# Side-chain swaps in a nanobody against a ubiquitin-like protein

A surface that mixes acidic side chains with aromatic rings and small nonpolar residues poses a chemical problem: a binder must cover the hydrophobic parts without stranding polar groups away from water. The site examined here, on a ubiquitin-like protein from Neoptera, is such a surface.

Target sequence: MVCRPIPSDKINLRLILVSGKTEEFLFSATESAGEIAQHVFDNWPEDWAEEAVAKAEILRLIYQGRFLHSNVTLGALGLPFGRTTVMHLVPRENLPEPNSQDQRQKSKGGSSSCCSTSCSIL

Starting nanobody (VHH): EVQLVESGGGVVQPGGSLRLSCAASGFSISSDNMYWYRQAAGIERELIARIFSKGITNYVDSVKGRFTISRDNSENTMYLQMNSLRAEDTGLYYCAAKDAELSPYFAEPYWGQGTLVTVSS

Co-folded model of the target and the binder:
Amino acid sequence: MVCRPIPSDKINLRLILVSGKTEEFLFSATESAGEIAQHVFDNWPEDWAEEAVAKAEILRLIYQGRFLHSNVTLGALGLPFGRTTVMHLVPRENLPEPNSQDQRQKSKGGSSSCCSTSCSIL
Amino acid sequence: EVQLVESGGGVVQPGGSLRLSCAASGFSISSDNMYWYRQAAGIERELIARIFSKGITNYVDSVKGRFTISRDNSENTMYLQMNSLRAEDTGLYYCAAKDAELSPYFAEPYWGQGTLVTVSS
């Protein structure tokens, strides 16, 4: 959809919302998932206006089916420079809500990763 | 040539109301996304409300329900109606504009100079 030159020292992320809308953003390898979420919040695209959120802290990145911990950098993921990597950006409450929300309650739907473990790094 | 000028700041007691204005010159706000930011002493400037060029509004939780952002394209002016003001609302209030048609990668905001709001008993 959006086509523009990608600097050889940057990582291009194509972010996909739950609605299916997409937008591309450039980051350096030193930027963490949390910093990326803040940048996207601050630079929220016009086309995403209906999906705007109240604060950056509820935005989470999903890469290869896993929520990224806010401290994970793009460099730690080994993403290629000068190329596009696809991730999902979703709003999610960060808190384990009730004490009854047991992290042992695993989805058996064929997910490749343990979502609870990835989400708890925060 | 491009200018944003805030006005309407002042001193008000808790529970009071203020209406801030952001008058633009040198461009039409109708094609821009417009923003209100607040800066308290010792804190980084924070986004509190925005209105997209298509009219959709978005607020941070701390002001939702108390503040209302609006624009009047015929007056080339954006407003922030602030109700039920609290001591923590004290700070410098800045308006900003970004061209809605430019990619976020290329868009640089225009900033106003700020208007001071003091909420004190």

Numbering runs sequentially along each chain, without an antibody scheme. All structures and outcomes are computed, and none has been checked by experiment. Each variant makes one swap in the incumbent, the best binder so far.

## 1. N58S

N58S, in CDR2, reduces predicted binding. The asparagine rests against target A52 and hydrogen-bonds to the backbone of target V53. The variant cannot be placed reliably on the target, perhaps because serine is too short to make that bond.

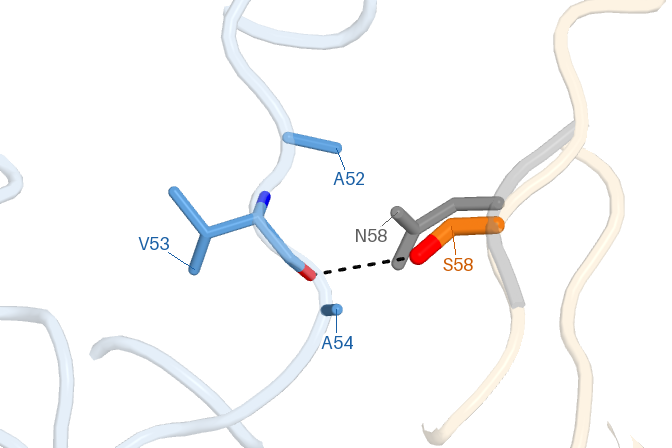
N58S near target A52, V53 and A54, with the old side chain gray, the new one orange and target residues blue. Each close-up shows one of several predicted models, with close polar atoms joined by dashes; the description keeps to bonds found in a majority of the models.

## 2. N58D

N58D comes out behind in the prediction, with no dependable binding geometry. Aspartate keeps the shape of asparagine but lacks its hydrogen-bond donor, which the backbone of target V53 probably requires.

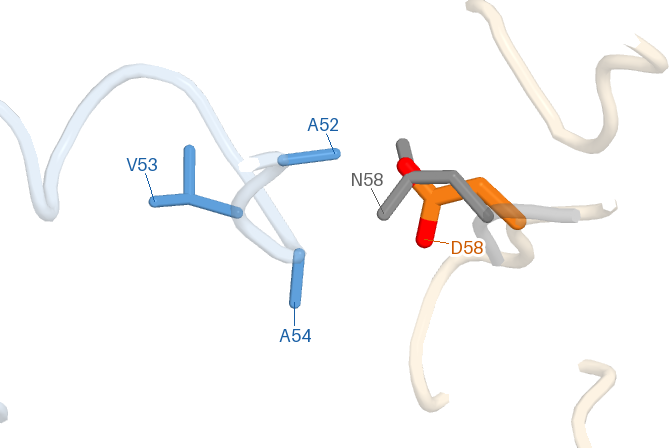
N58D beside target A52, V53 and A54.

## 3. F52L

The calculation disfavors F52L in CDR2. The phenylalanine lies against W44, E46 and A49 in a target loop. With leucine the modelled complex becomes uncertain, suggesting that a smaller, branched group cannot replace the flat ring.

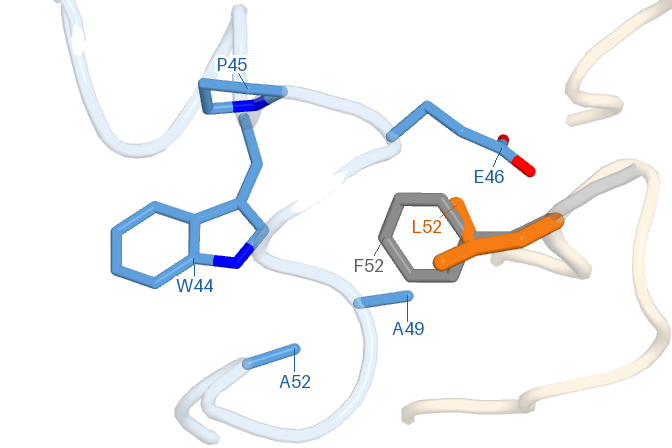
F52L laid onto the earlier design's pose, near target W44, E46 and A49.

## 4. R50S

R50S, in CDR2, is computed to be unfavorable. Arginine hydrogen-bonds to the backbone of target F41 while leaning on target W44. Serine probably reaches neither, although the variant gives no structure reliable enough to confirm this.

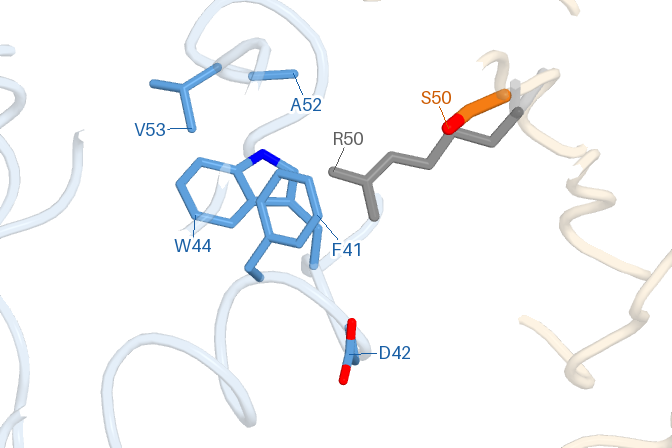
R50S with target F41, D42 and W44.

## 5. F52H

With F52H, predicted binding is reduced and the docking is uncertain. Histidine retains a ring but is smaller and more polar than phenylalanine, plausibly a poorer match for target W44 and A49.

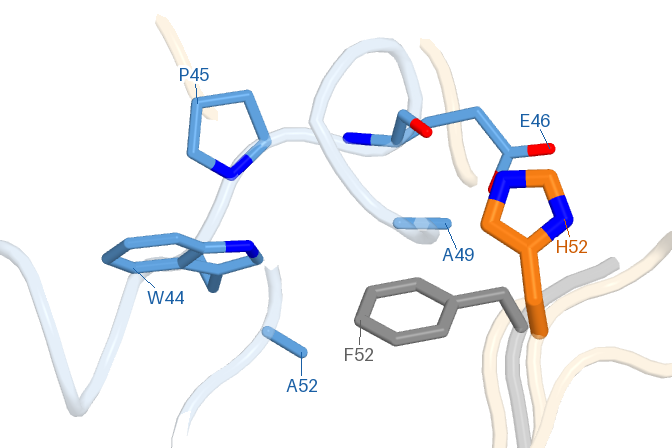
F52H superimposed on the earlier design's pose, with target W44, E46 and A49.

## 6. R50F

R50F falls behind the incumbent in the prediction and yields no convincing complex. Phenylalanine offers bulk for target W44 but no donor for the target F41 backbone. Together with serine, it suggests that this position needs both reach and a polar tip.

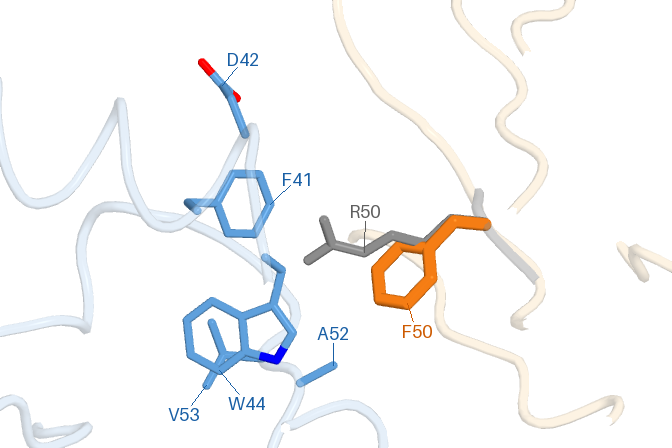
R50F laid onto the earlier design's pose, near target F41 and W44.

## 7. K54S

K54S, in CDR2, is disfavored by the calculation. Lysine lies against target E46 and hydrogen-bonds to it through the binder's backbone. Serine could in principle keep that bond, yet its placement is unresolved, so the lost length or positive charge may be responsible.

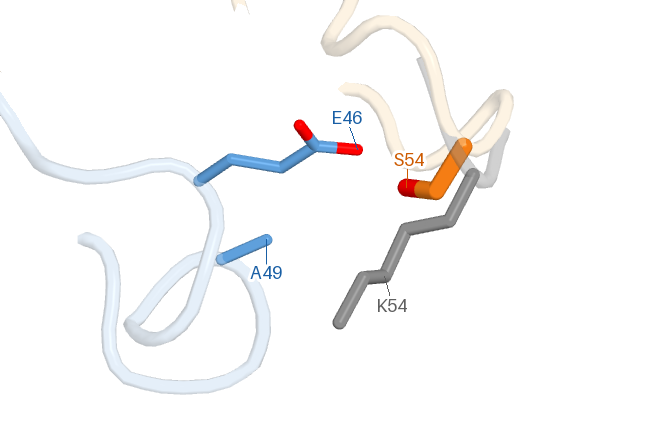
K54S near target E46 and A49.

## 8. I56V

I56V, in CDR2, leaves predicted binding essentially unchanged. Isoleucine touches target A49 and E50, whereas the shorter valine reaches only A49. Binder N33 also loses its hydrogen bond to target E46. Neither loss appears costly, but the swap is not retained.

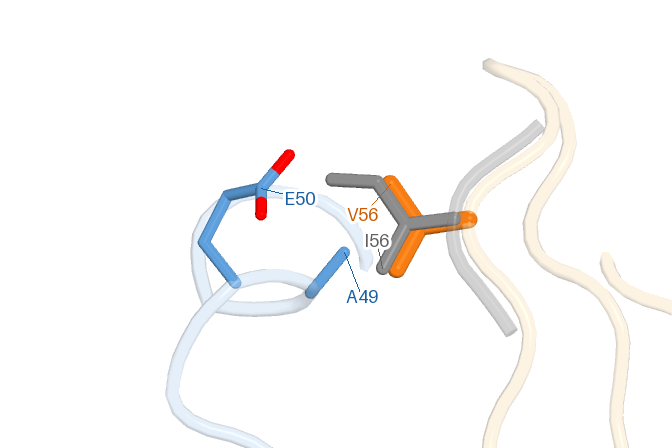
I56V beside target A49 and E50.

## 9. N33D

Predicted binding is reduced by N33D in CDR1. Asparagine hydrogen-bonds to target E46, where aspartate would set one negative charge against another. Repulsion is a likely cause, though no trustworthy structure emerges. The starting design remains the incumbent.

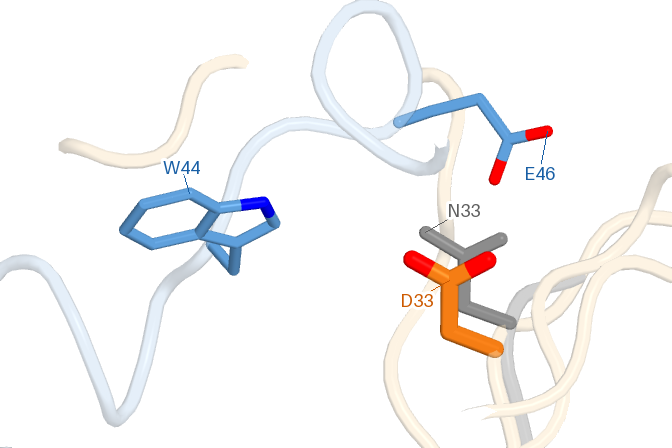
N33D with target W44 and E46.

## 10. Y105R

Y105R, in CDR3, improves predicted binding and is carried forward. Tyrosine contacts only L26 on a target strand. Arginine extends along target E24, F25 and L26, forms a salt bridge with E24 and hydrogen-bonds to target N12. Its long, cationic side chain appears to suit this partly acidic strand, even though binder N33 gives up its hydrogen bond to target E46.

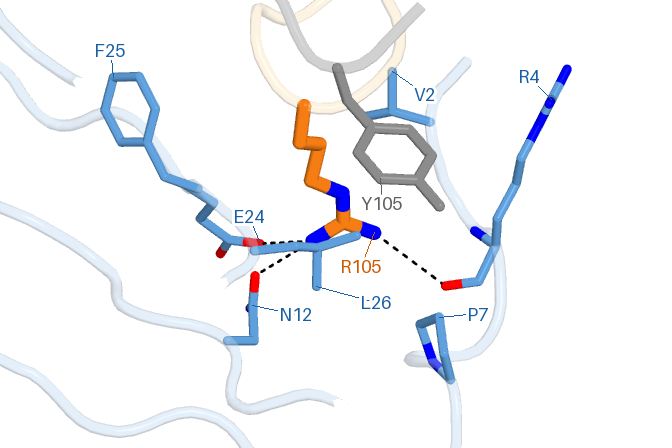
Y105R with target N12, E24, F25 and L26.

## 11. F106Y

F106Y, in CDR3, is computed to be roughly neutral and is not adopted. Both rings rest on target R4. The tyrosine adds a hydrogen bond to that residue's backbone, which may only repay the cost of taking its hydroxyl out of water.

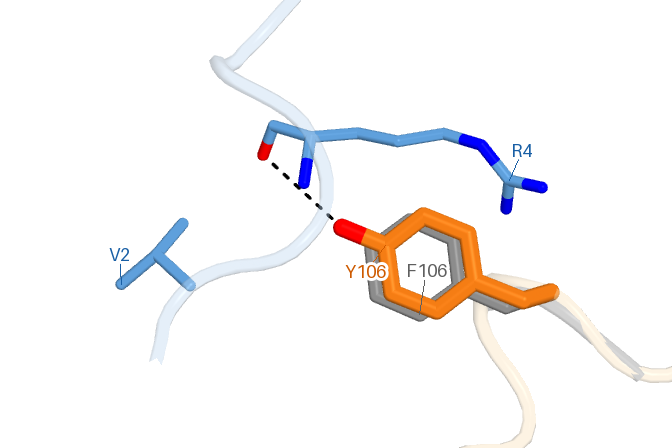
F106Y near target V2 and R4.

## 12. N58D

N58D, now in the incumbent carrying R105, again comes out behind in the prediction. The asparagine's contacts with target A52 and V53 give way to an ill-defined complex. The gain in CDR3 apparently cannot compensate for losing this amide.

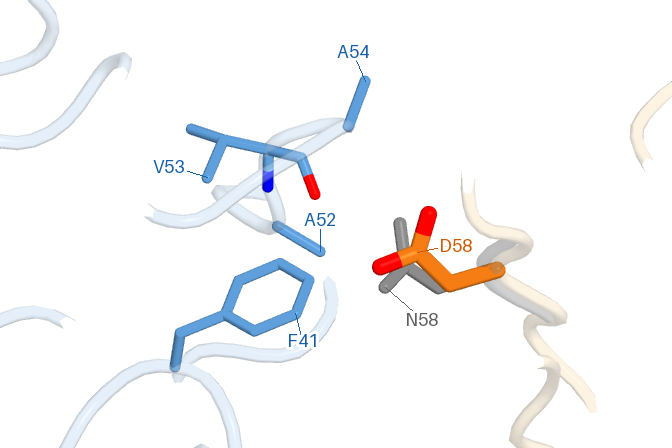
N58D with target F41, A52, V53 and A54.

## 13. P109K

P109K, in CDR3, is strongly favored by the calculation and joins R105 in the incumbent. Proline has no consistent contact with the target. Lysine hydrogen-bonds to target N43 and the backbone of target D42, at the end of a helix, where exposed carbonyl oxygens generally welcome a positive charge. Binder K54 also gains a salt bridge with target E50, so part of the benefit may be indirect.

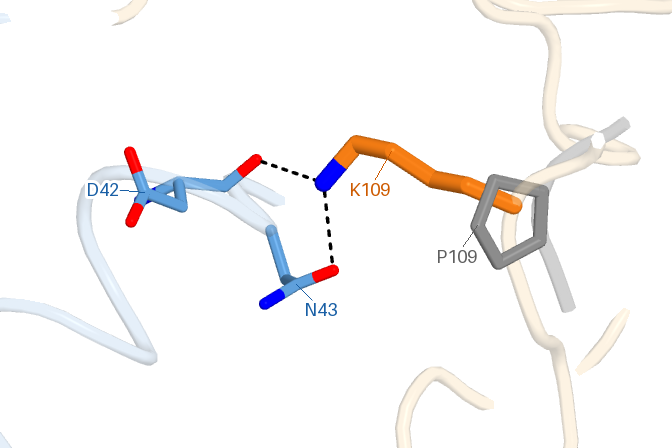
P109K beside target D42 and N43.

## 14. N33I

N33I comes out ahead in the prediction and is kept. In the incumbent, the asparagine merely grazes target W44 and E46, while isoleucine sits against E46. Trading an underused amide for a compact nonpolar group plausibly improves the fit along the glutamate's carbon chain, without the charge that aspartate brings.

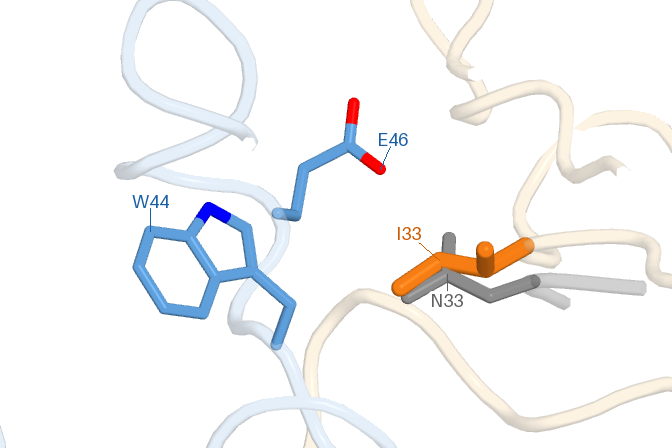
N33I near target W44 and E46.

## 15. K98M

Predicted binding is about the same with K98M in CDR3, so lysine stays. Its hydrogen bond to target N43 is replaced by methionine packing on the same residue. The two long side chains seem to offer contacts of similar value.

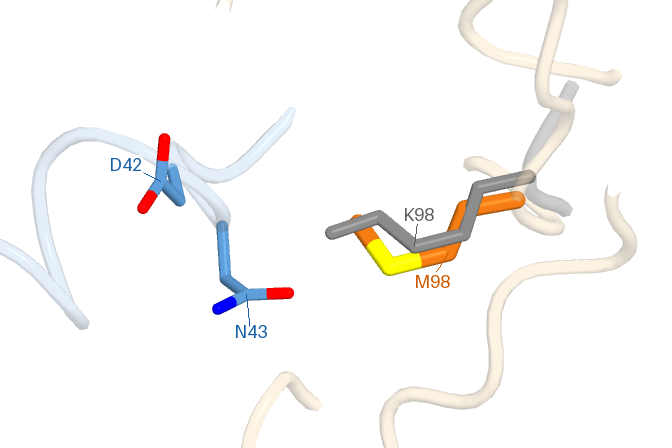
K98M with target D42 and N43.

## 16. P104G

P104G, in CDR3, finishes about level in the prediction and is not retained. Proline lies against target E23 and F25, whereas glycine only brushes that strand. Binder R105 also stops packing against target E24 and comes near the like-charged target R4. The contacts do not explain why these changes cost so little.

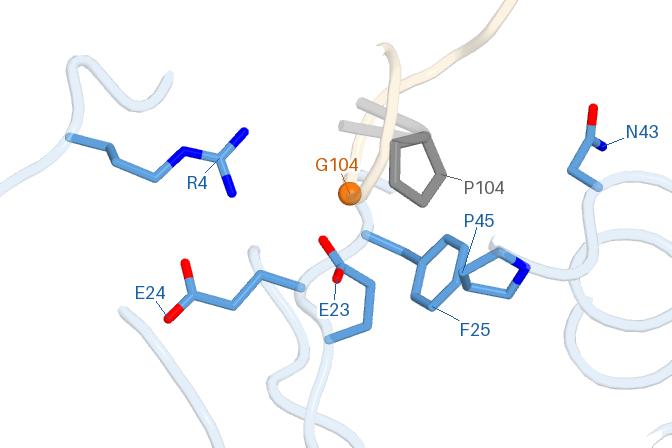
P104G with target R4, E23, E24 and F25.

## 17. I33Y

I33Y is computed to be highly unfavorable, and isoleucine remains. Tyrosine exchanges the contact with target E46 for packing on target W44 and P45 and a hydrogen bond to the W44 backbone. Elsewhere, binder D61 gains a salt bridge with target K55, while binder K54 loses its bridge to target E50. These remote changes suggest that the large ring pushes the nanobody into a poorer position.

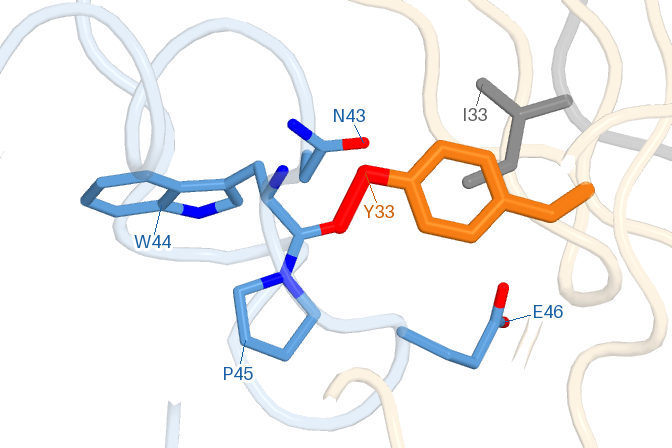
I33Y with target N43, W44, P45 and E46.

## The best design and what the predictions favor

The best design carries N33I, Y105R and P109K. Its predicted binding is greatly improved over the start, and its interface is modelled with confidence.

Final sequence: EVQLVESGGGVVQPGGSLRLSCAASGFSISSDIMYWYRQAAGIERELIARIFSKGITNYVDSVKGRFTISRDNSENTMYLQMNSLRAEDTGLYYCAAKDAELSPRFAEKYWGQGTLVTVSS

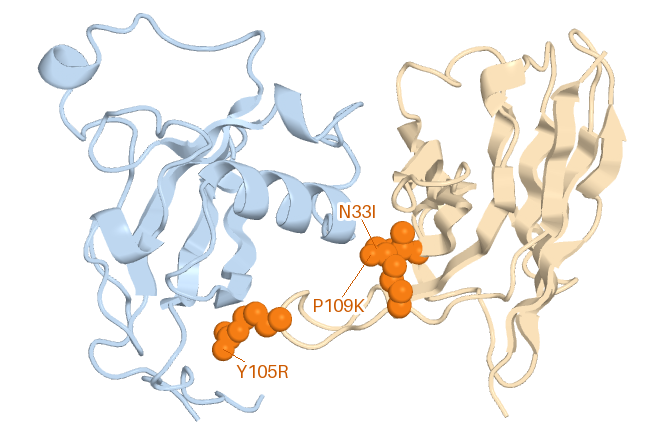
The whole final complex, with the target pale blue, the binder pale orange and side chains that differ from the start as orange spheres.

The predictions favor a CDR2 core that grips the target from F41 to V53. On the binder, this means a long hydrogen-bond donor at R50, a nonpolar aromatic ring at F52, a long cation at K54 and a neutral amide at N58. Around that core, they favor positive side chains at binder positions 105, facing target E24, and 109, facing target D42 and N43, plus a compact hydrophobic group at 33 against target E46. Binder positions 56, 98, 104 and 106 each tolerate the one alternative tried.

The calculations argue against shortening or chemically altering the core side chains, placing aspartate at binder position 33 or 58, and putting a ring as large as tyrosine at 33. An added hydrogen bond does not by itself ensure better predicted binding.